Client: The target is 5-carboxymethyl-2-hydroxymuconate isomerase from Vibrio: MINLRMEYSAPVDERVNISRLLEDLHQVLLHDETIQRFGLSVKSNAIRSHQWFVGEQLDSADFIQLVVEVSQEYVADIRHTVIEKLTERFEQDAEKIENISVFLRAIEQHYIRHRS

The starting design is a 94-residue minibinder: MSYEELDKLENSKYKMRTLISLLGGGKVRLTLELVINGVKVAELEEEFEGEDPEDAVRKSKERAKEWAEEQRRKTSNKKIQEALRRYMSFIEAQ

This is the structural model for those sequences.
Amino acid sequence: MINLRMEYSAPVDERVNISRLLEDLHQVLLHDETIQRFGLSVKSNAIRSHQWFVGEQLDSADFIQLVVEVSQEYVADIRHTVIEKLTERFEQDAEKIENISVFLRAIEQHYIRHRS
Amino acid sequence: MSYEELDKLENSKYKMRTLISLLGGGKVRLTLELVINGVKVAELEEEFEGEDPEDAVRKSKERAKEWAEEQRRKTSNKKIQEALRRYMSFIEAQ
């Protein structure tokens, strides 16, 4: 499984169609040959940050961050091909946003199954 | 574009690009690009190691903040200085 989490500040809503951006990035992952070859399912979601503070001050920094998560065994292949494609599309669709970032990380997957 | 040229701009469109990649073996690569009016005026690419991946990421974020402060000190353009201050607040909140 590859997981895409988009985190963004509230003011971004005025300049970017978040739903369209998320869908565009999801499609990049879904149709990528490397992801298809590995048989990775694709999950994507967006999380809006309403407010945040730095120390005692309310901050209104303008940002979108992508957090891409995948098992360690795929990180090298994902970094070299998929992340570059994803970042390129992200920059095109988020042109108006001052702060954009992409974070690629490895995760350990824990499967929890409730028996009924 | 040089910082001297940047300091003379009356209107500036700021963008900061941040990429943090876990490379395996507890290593992290940080890539930063400061872009003004569509032109990359400064960049950083550095690798970090830590006791675990989380520590390496923390070091990379500290470096990103230090680097942004360095760029802020190199320019007298107030709009760019304020944008970099906003970036430092953003990376601190991460």

Where do they meet?

Consultant: The binder's first strand pairs, backbone to backbone, with the target from Glu98 to Leu104. Some of its side chains face the target's helical residues Arg79 and Glu91, while the binder's third helix lies against target Trp52 and Phe63. All structures and binding effects here are computed, not measured.

Client: In the first round, is a binder with glutamate in place of Ser21 predicted to bind more strongly?

Consultant: Yes, far more strongly in the model. On the first strand, serine only rests against target Arg79. Glutamate keeps that contact and adds a salt bridge, which probably explains the gain. This becomes the best design so far, and each round builds on, and is judged against, whichever design holds that place.

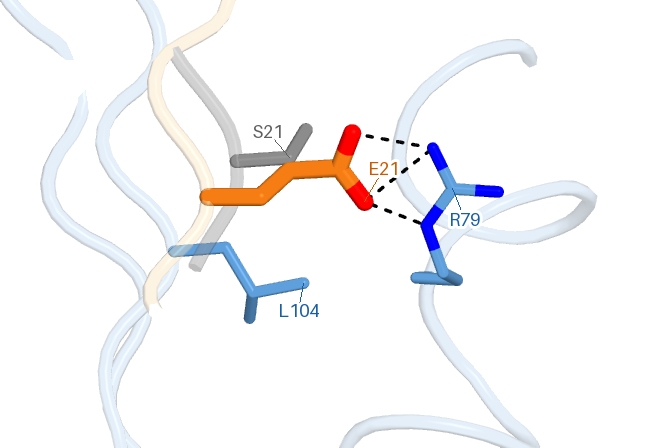
Glutamate in place of Ser21 near target Arg79 and Leu104, with the old side chain gray, the new one orange and target residues blue. Throughout, dashed lines are the polar contacts of just the one model drawn; the text follows the consensus of the predictions, so the two can differ.

Client: Does predicted binding rise with valine in place of Arg86 and tyrosine in place of Phe90?

Consultant: No, it falls sharply, and no reliable complex emerges. On the third helix, Arg86 pairs with target Glu98, and Phe90 sits against target Phe63. The lost charge or the added hydroxyl could be responsible.

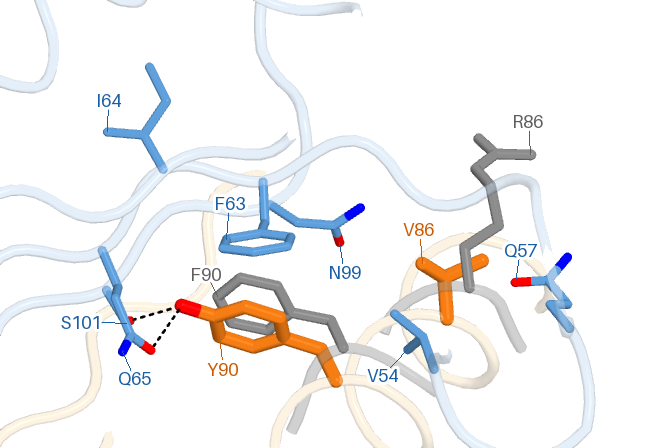
Valine in place of Arg86 and tyrosine in place of Phe90, near target Phe63 and Asn99.

Client: Would aspartate in place of both Arg29 and Phe90 be a gain or a loss?

Consultant: A predicted loss. On the second strand, Asp29 turns a like-charge encounter with target Arg79 into a salt bridge. Asp90, however, trades broad aromatic packing for a hydrogen bond to target Asn99, which may cost more than the bridge returns.

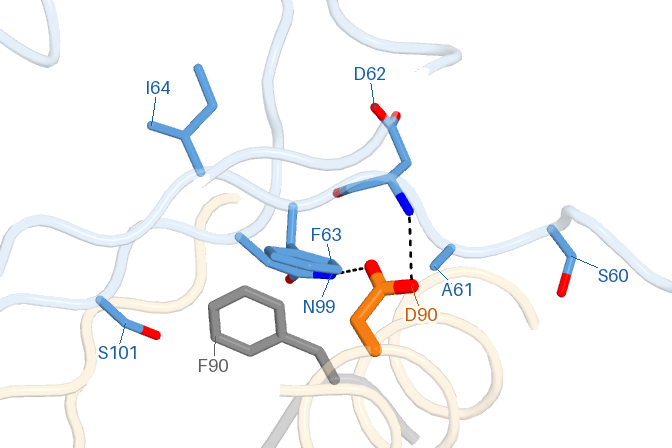
Aspartate in place of Phe90, near target Phe63, Asn99 and Ser101.

Client: How does the binder fare with leucine in place of Arg17 and asparagine in place of Glu21?

Consultant: It probably underperforms by a wide margin, and its modelled placement is uncertain. Neither neutral residue can keep the first strand's salt bridges, from Arg17 to target Glu91 and from Glu21 to target Arg79. Either loss could matter.

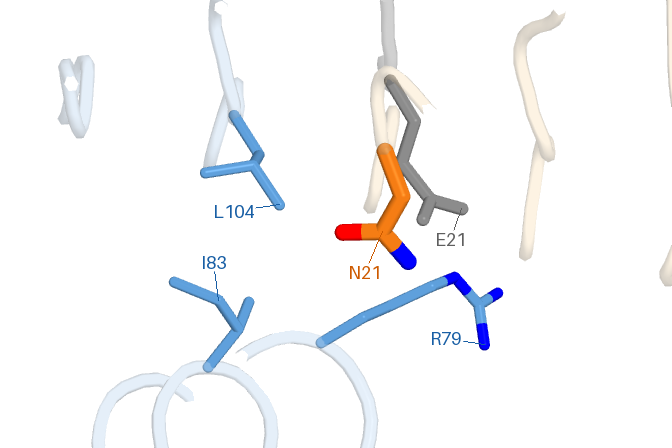
Asparagine in place of Glu21, near target Arg79, Ile83 and Leu104.

Client: Is glutamate in place of Leu22 predicted to strengthen binding?

Consultant: Yes, greatly, and it is carried forward. Like leucine, this first-strand glutamate lies against target Phe103 and Arg105 and pairs with target Leu104. It adds a hydrogen bond to the backbone of target Ala106, and its charge plausibly suits the neighboring arginine.

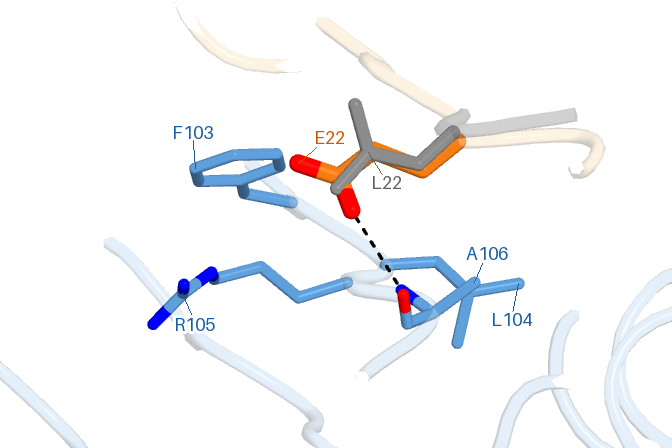
Glutamate in place of Leu22, near target Phe103, Arg105 and Ala106.

Client: Does computed binding rise with valine in place of Ile20 and arginine in place of Glu21?

Consultant: No, it drops steeply, leaving no trustworthy arrangement. Arginine would put a positive charge beside target Arg79, a likely repulsion, while valine offers target Phe103 less surface than isoleucine does.

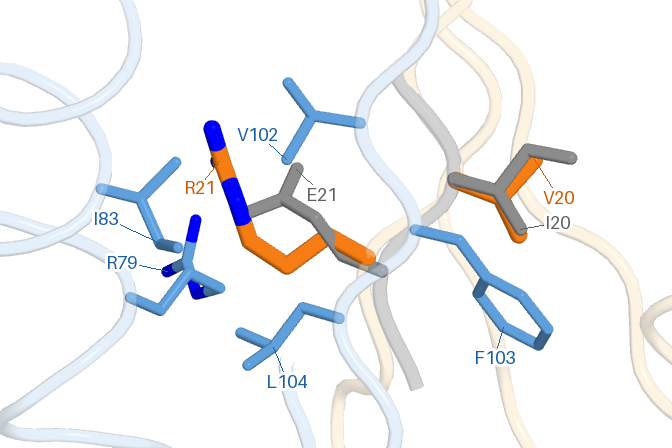
Valine in place of Ile20 and arginine in place of Glu21, laid onto the earlier design's pose near target Arg79 and Phe103.

Client: Would histidine in place of Gly24 be a gain or a loss?

Consultant: Neither one, by prediction, so glycine stays. This first-strand position only grazes target Gln72. Histidine also brushes target Val75, apparently too lightly to matter.

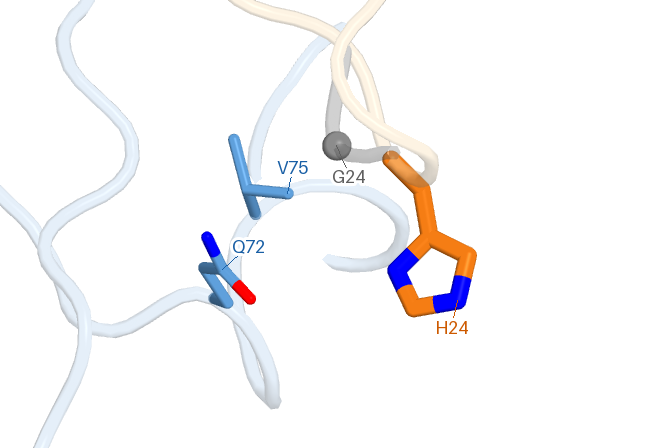
Histidine in place of Gly24, near target Gln72 and Val75.

Client: Evaluate phenylalanine in place of Arg29 together with lysine in place of Glu33.

Consultant: The variant is predicted to outperform the best design so far, and both second-strand changes are kept. Phe29 hardly reaches target Arg79 but removes a like charge beside it, and binder Glu21 gains contact with target Leu104. Position 33 has no lasting target contact either way. Relieved repulsion is plausible, though neither change is isolated.

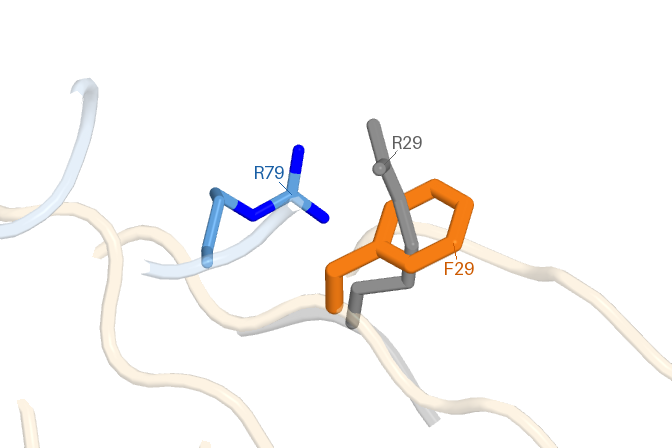
Phenylalanine in place of Arg29, near target Arg79.

Client: Is stronger binding expected with leucine in place of Tyr14 and arginine in place of Ser89?

Consultant: No, it appears comparable, and neither is kept. At the start of the first strand, leucine loses tyrosine's hydrogen bond to target Asn99 and most contact with target Glu98. On the third helix, arginine rests against target Val54 as serine does.

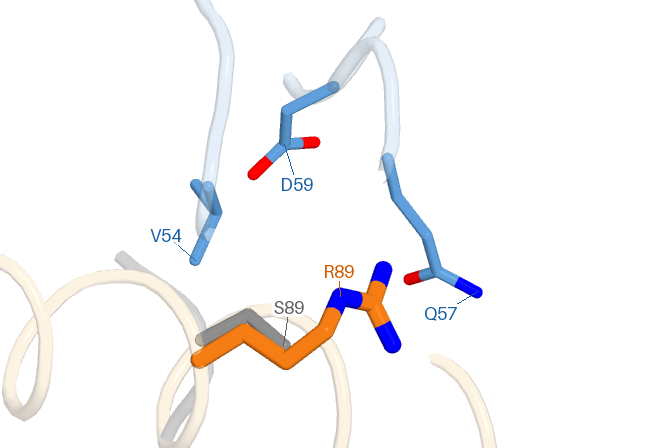
Arginine in place of Ser89, near target Val54, Gln57 and Asp59.

Client: Does modelled binding rise with tyrosine in place of Met16 and tryptophan in place of Thr18?

Consultant: No, it falls a long way, with no convincing complex. The original residues make the central backbone hydrogen bonds to target Glu98, Ile100 and Val102. Bulky rings may keep the strands from closing together.

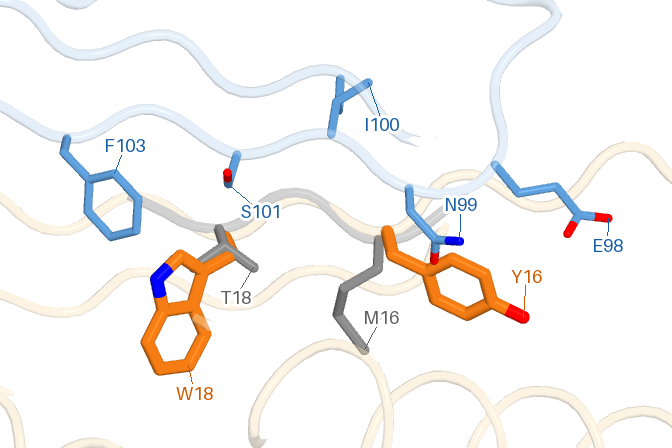
Tyrosine in place of Met16 and tryptophan in place of Thr18, near target Glu98, Ile100 and Ser101.

Client: Would aspartate in place of Phe29 with leucine in place of Arg86 be a gain or a loss?

Consultant: A large predicted loss. Asp29 again bridges to target Arg79, but Leu86 gives up the bridge to target Glu98, and binder Lys15 loses some of its hydrogen bonds. Both variants lacking Arg86 fare badly, suggesting its charge matters, though each carries another change.

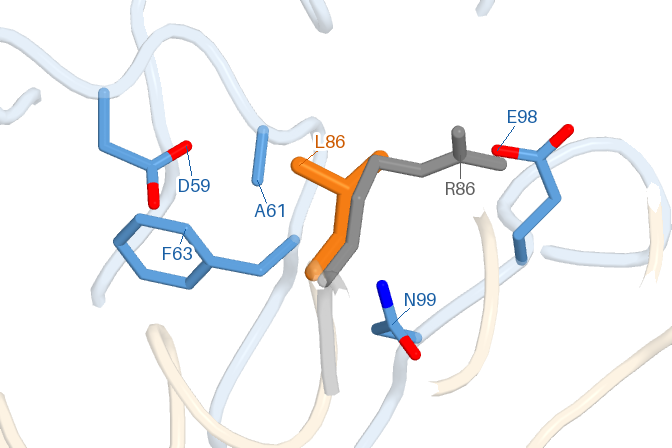
Leucine in place of Arg86, near target Asp59 and Glu98.

Client: How do valine in place of Leu19 and valine in place of Gln94 affect the binder?

Consultant: It probably matches the best design so far, which stays. On the first strand, Val19 keeps contact with target Val102 but loses target Ile83. At the binder's tail, Val94 gives up a hydrogen bond to target Gln65. New contacts, including binder Lys33 with target Glu91, may compensate.

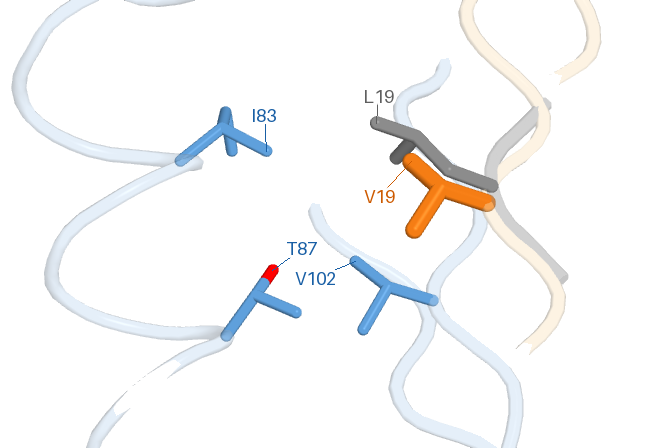
Valine in place of Leu19, near target Ile83 and Val102.

Client: Is the variant with lysine in place of Glu21 predicted to bind more strongly?

Consultant: No, far more weakly in the model, with no dependable placement. This lone change reverses the charge facing target Arg79, supporting the inference that the salt bridge there is important.

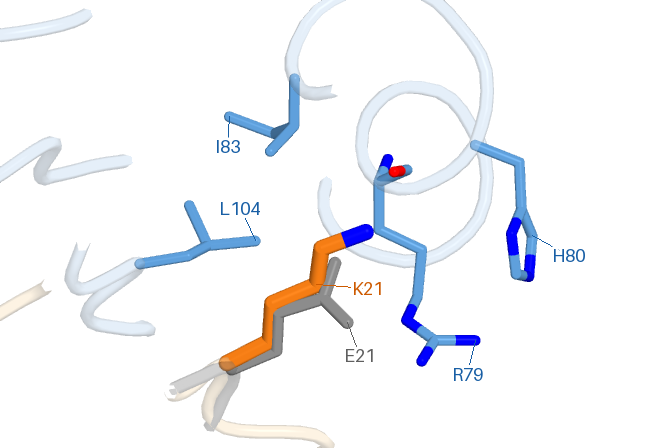
Lysine in place of Glu21, laid onto the earlier design's pose near target Arg79 and Leu104.

Client: Does predicted binding rise with phenylalanine in place of Glu21 and lysine in place of Glu22?

Consultant: No, it falls heavily. Phe21 contacts target Arg79, Ile83 and Leu104 but cannot form a salt bridge. Lys22 keeps only its backbone pairing, losing target Phe103, Arg105 and Ala106. This arginine-bearing patch seems to prefer acidic partners.

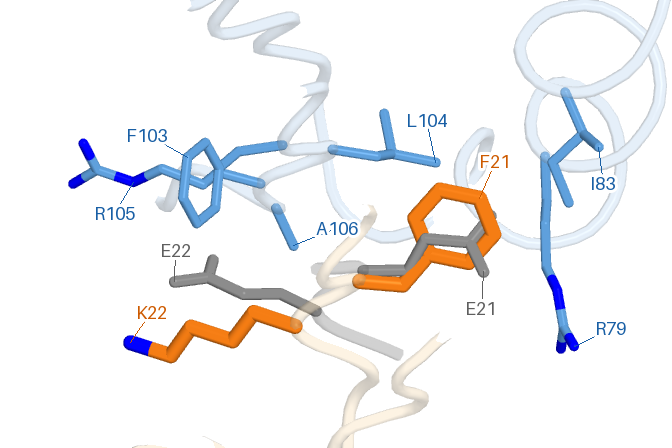
Phenylalanine in place of Glu21 and lysine in place of Glu22, near target Arg79 and Arg105.

Client: Would proline in place of Tyr14 with lysine in place of Arg17 be a gain or a loss?

Consultant: A predicted gain, and both are carried forward. Lys17 preserves the salt bridge to target Glu91 and adds packing against target Ile100. Pro14 loses the hydrogen bond to target Asn99 and only skims target Glu98, which binder Ala83 now contacts. The strand may settle better, but the credit belongs to the pair.

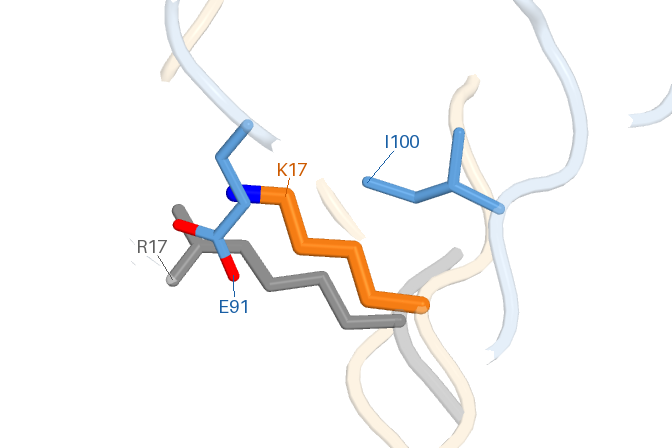
Lysine in place of Arg17, near target Glu91 and Ile100.

Client: Evaluate aspartate in place of Lys15.

Consultant: It is expected to underperform badly. From the first strand, lysine hydrogen-bonds to the backbone of target Ala94, Glu95 and Ile97. Aspartate loses those bonds, probably because it is short and cannot donate to carbonyl oxygens. The target's acidic loop may also repel it.

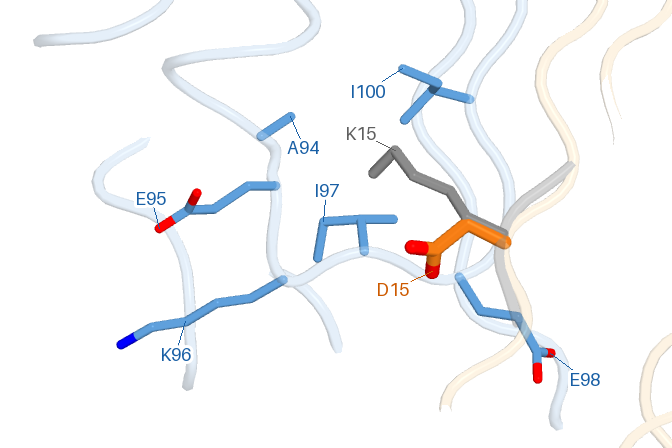
Aspartate in place of Lys15, near target Ala94, Glu95 and Ile97.

Client: Is stronger binding predicted with tyrosine in place of Lys15 and isoleucine in place of Thr18?

Consultant: No, it appears much weaker. Tyr15 still meets target Ile100 but loses lysine's hydrogen bonds. Ile18 retains the strand pairing and contact with target Ser101, so losing lysine is the likelier cause.

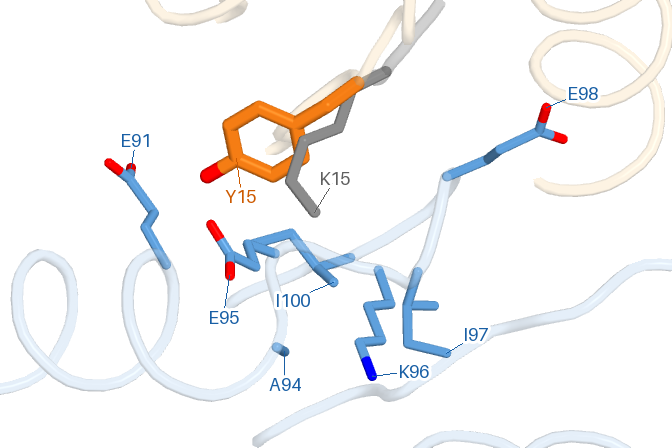
Tyrosine in place of Lys15, near target Ala94, Glu95 and Ile100.

Client: Does computed binding rise with arginine in place of Pro14?

Consultant: No, it stays flat, and proline remains. Either residue makes only glancing contact with target Glu98. Binder Lys13 regains a salt bridge to target Glu95, without evident benefit.

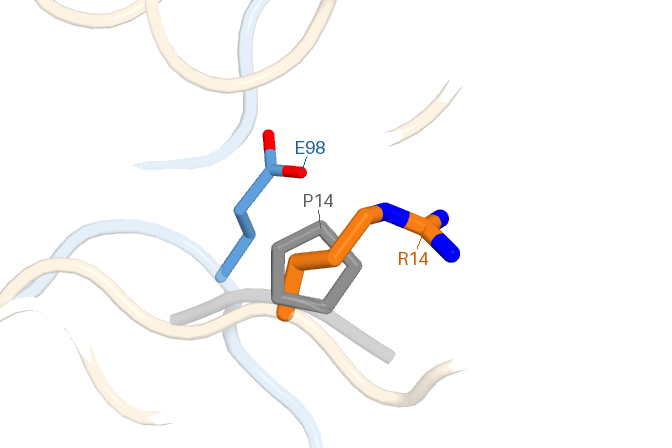
Arginine in place of Pro14, near target Glu98.

Client: Would glutamate in place of Lys8 be a gain or a loss?

Consultant: Neither one in the model, so lysine stays. This first-helix position has no stable target contact with either charge, which probably explains the indifference.

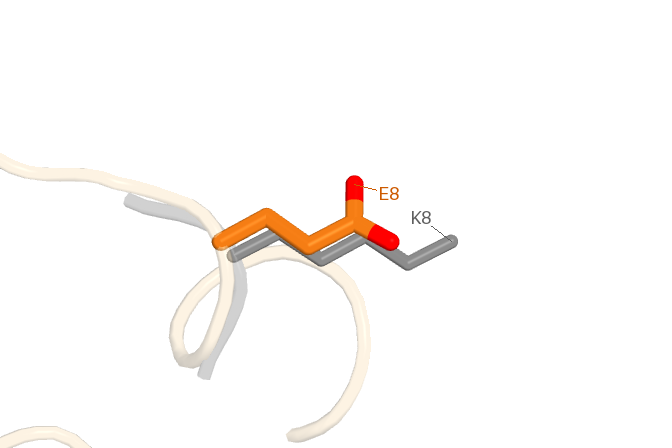
Glutamate in place of Lys8, with no target residue close enough to draw.

Client: Which design is best overall?

Consultant: The one carrying Pro14, Lys17, Glu21, Glu22, Phe29 and Lys33. It is predicted to bind far better than the start, with a confidently modelled interface. Its sequence is: MSYEELDKLENSKPKMKTLIEELGGGKVFLTLKLVINGVKVAELEEEFEGEDPEDAVRKSKERAKEWAEEQRRKTSNKKIQEALRRYMSFIEAQ

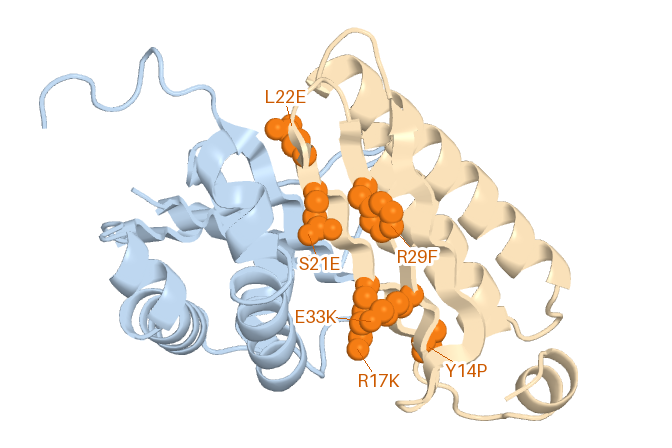
The whole final complex, with the target pale blue, the binder pale orange and side chains that differ from the start as orange spheres.

Client: What does this target want from a binder?

Consultant: The predictions favor a strand that pairs with the target through binder positions 16, 18, 20 and 22, with matching charges at each end. At one end, Lys15 donates hydrogen bonds to the target's backbone and Lys17 meets target Glu91. At the other, Glu21 bridges to target Arg79, while Glu22 lies against target Arg105 and bonds to target Ala106. Between them, hydrophobic residues at binder positions 19 and 20 cover target Val102 and Phe103.

On the less certain evidence of paired changes, they also favor keeping Arg86 for target Glu98, Phe90 for target Trp52 and Phe63, and an uncharged residue at position 29. Binder positions 8, 14 and 24 appear tolerant. They disfavor replacing Lys15, putting a positive charge at 21 or 22, giving up the acid at 21, and placing large rings at both 16 and 18.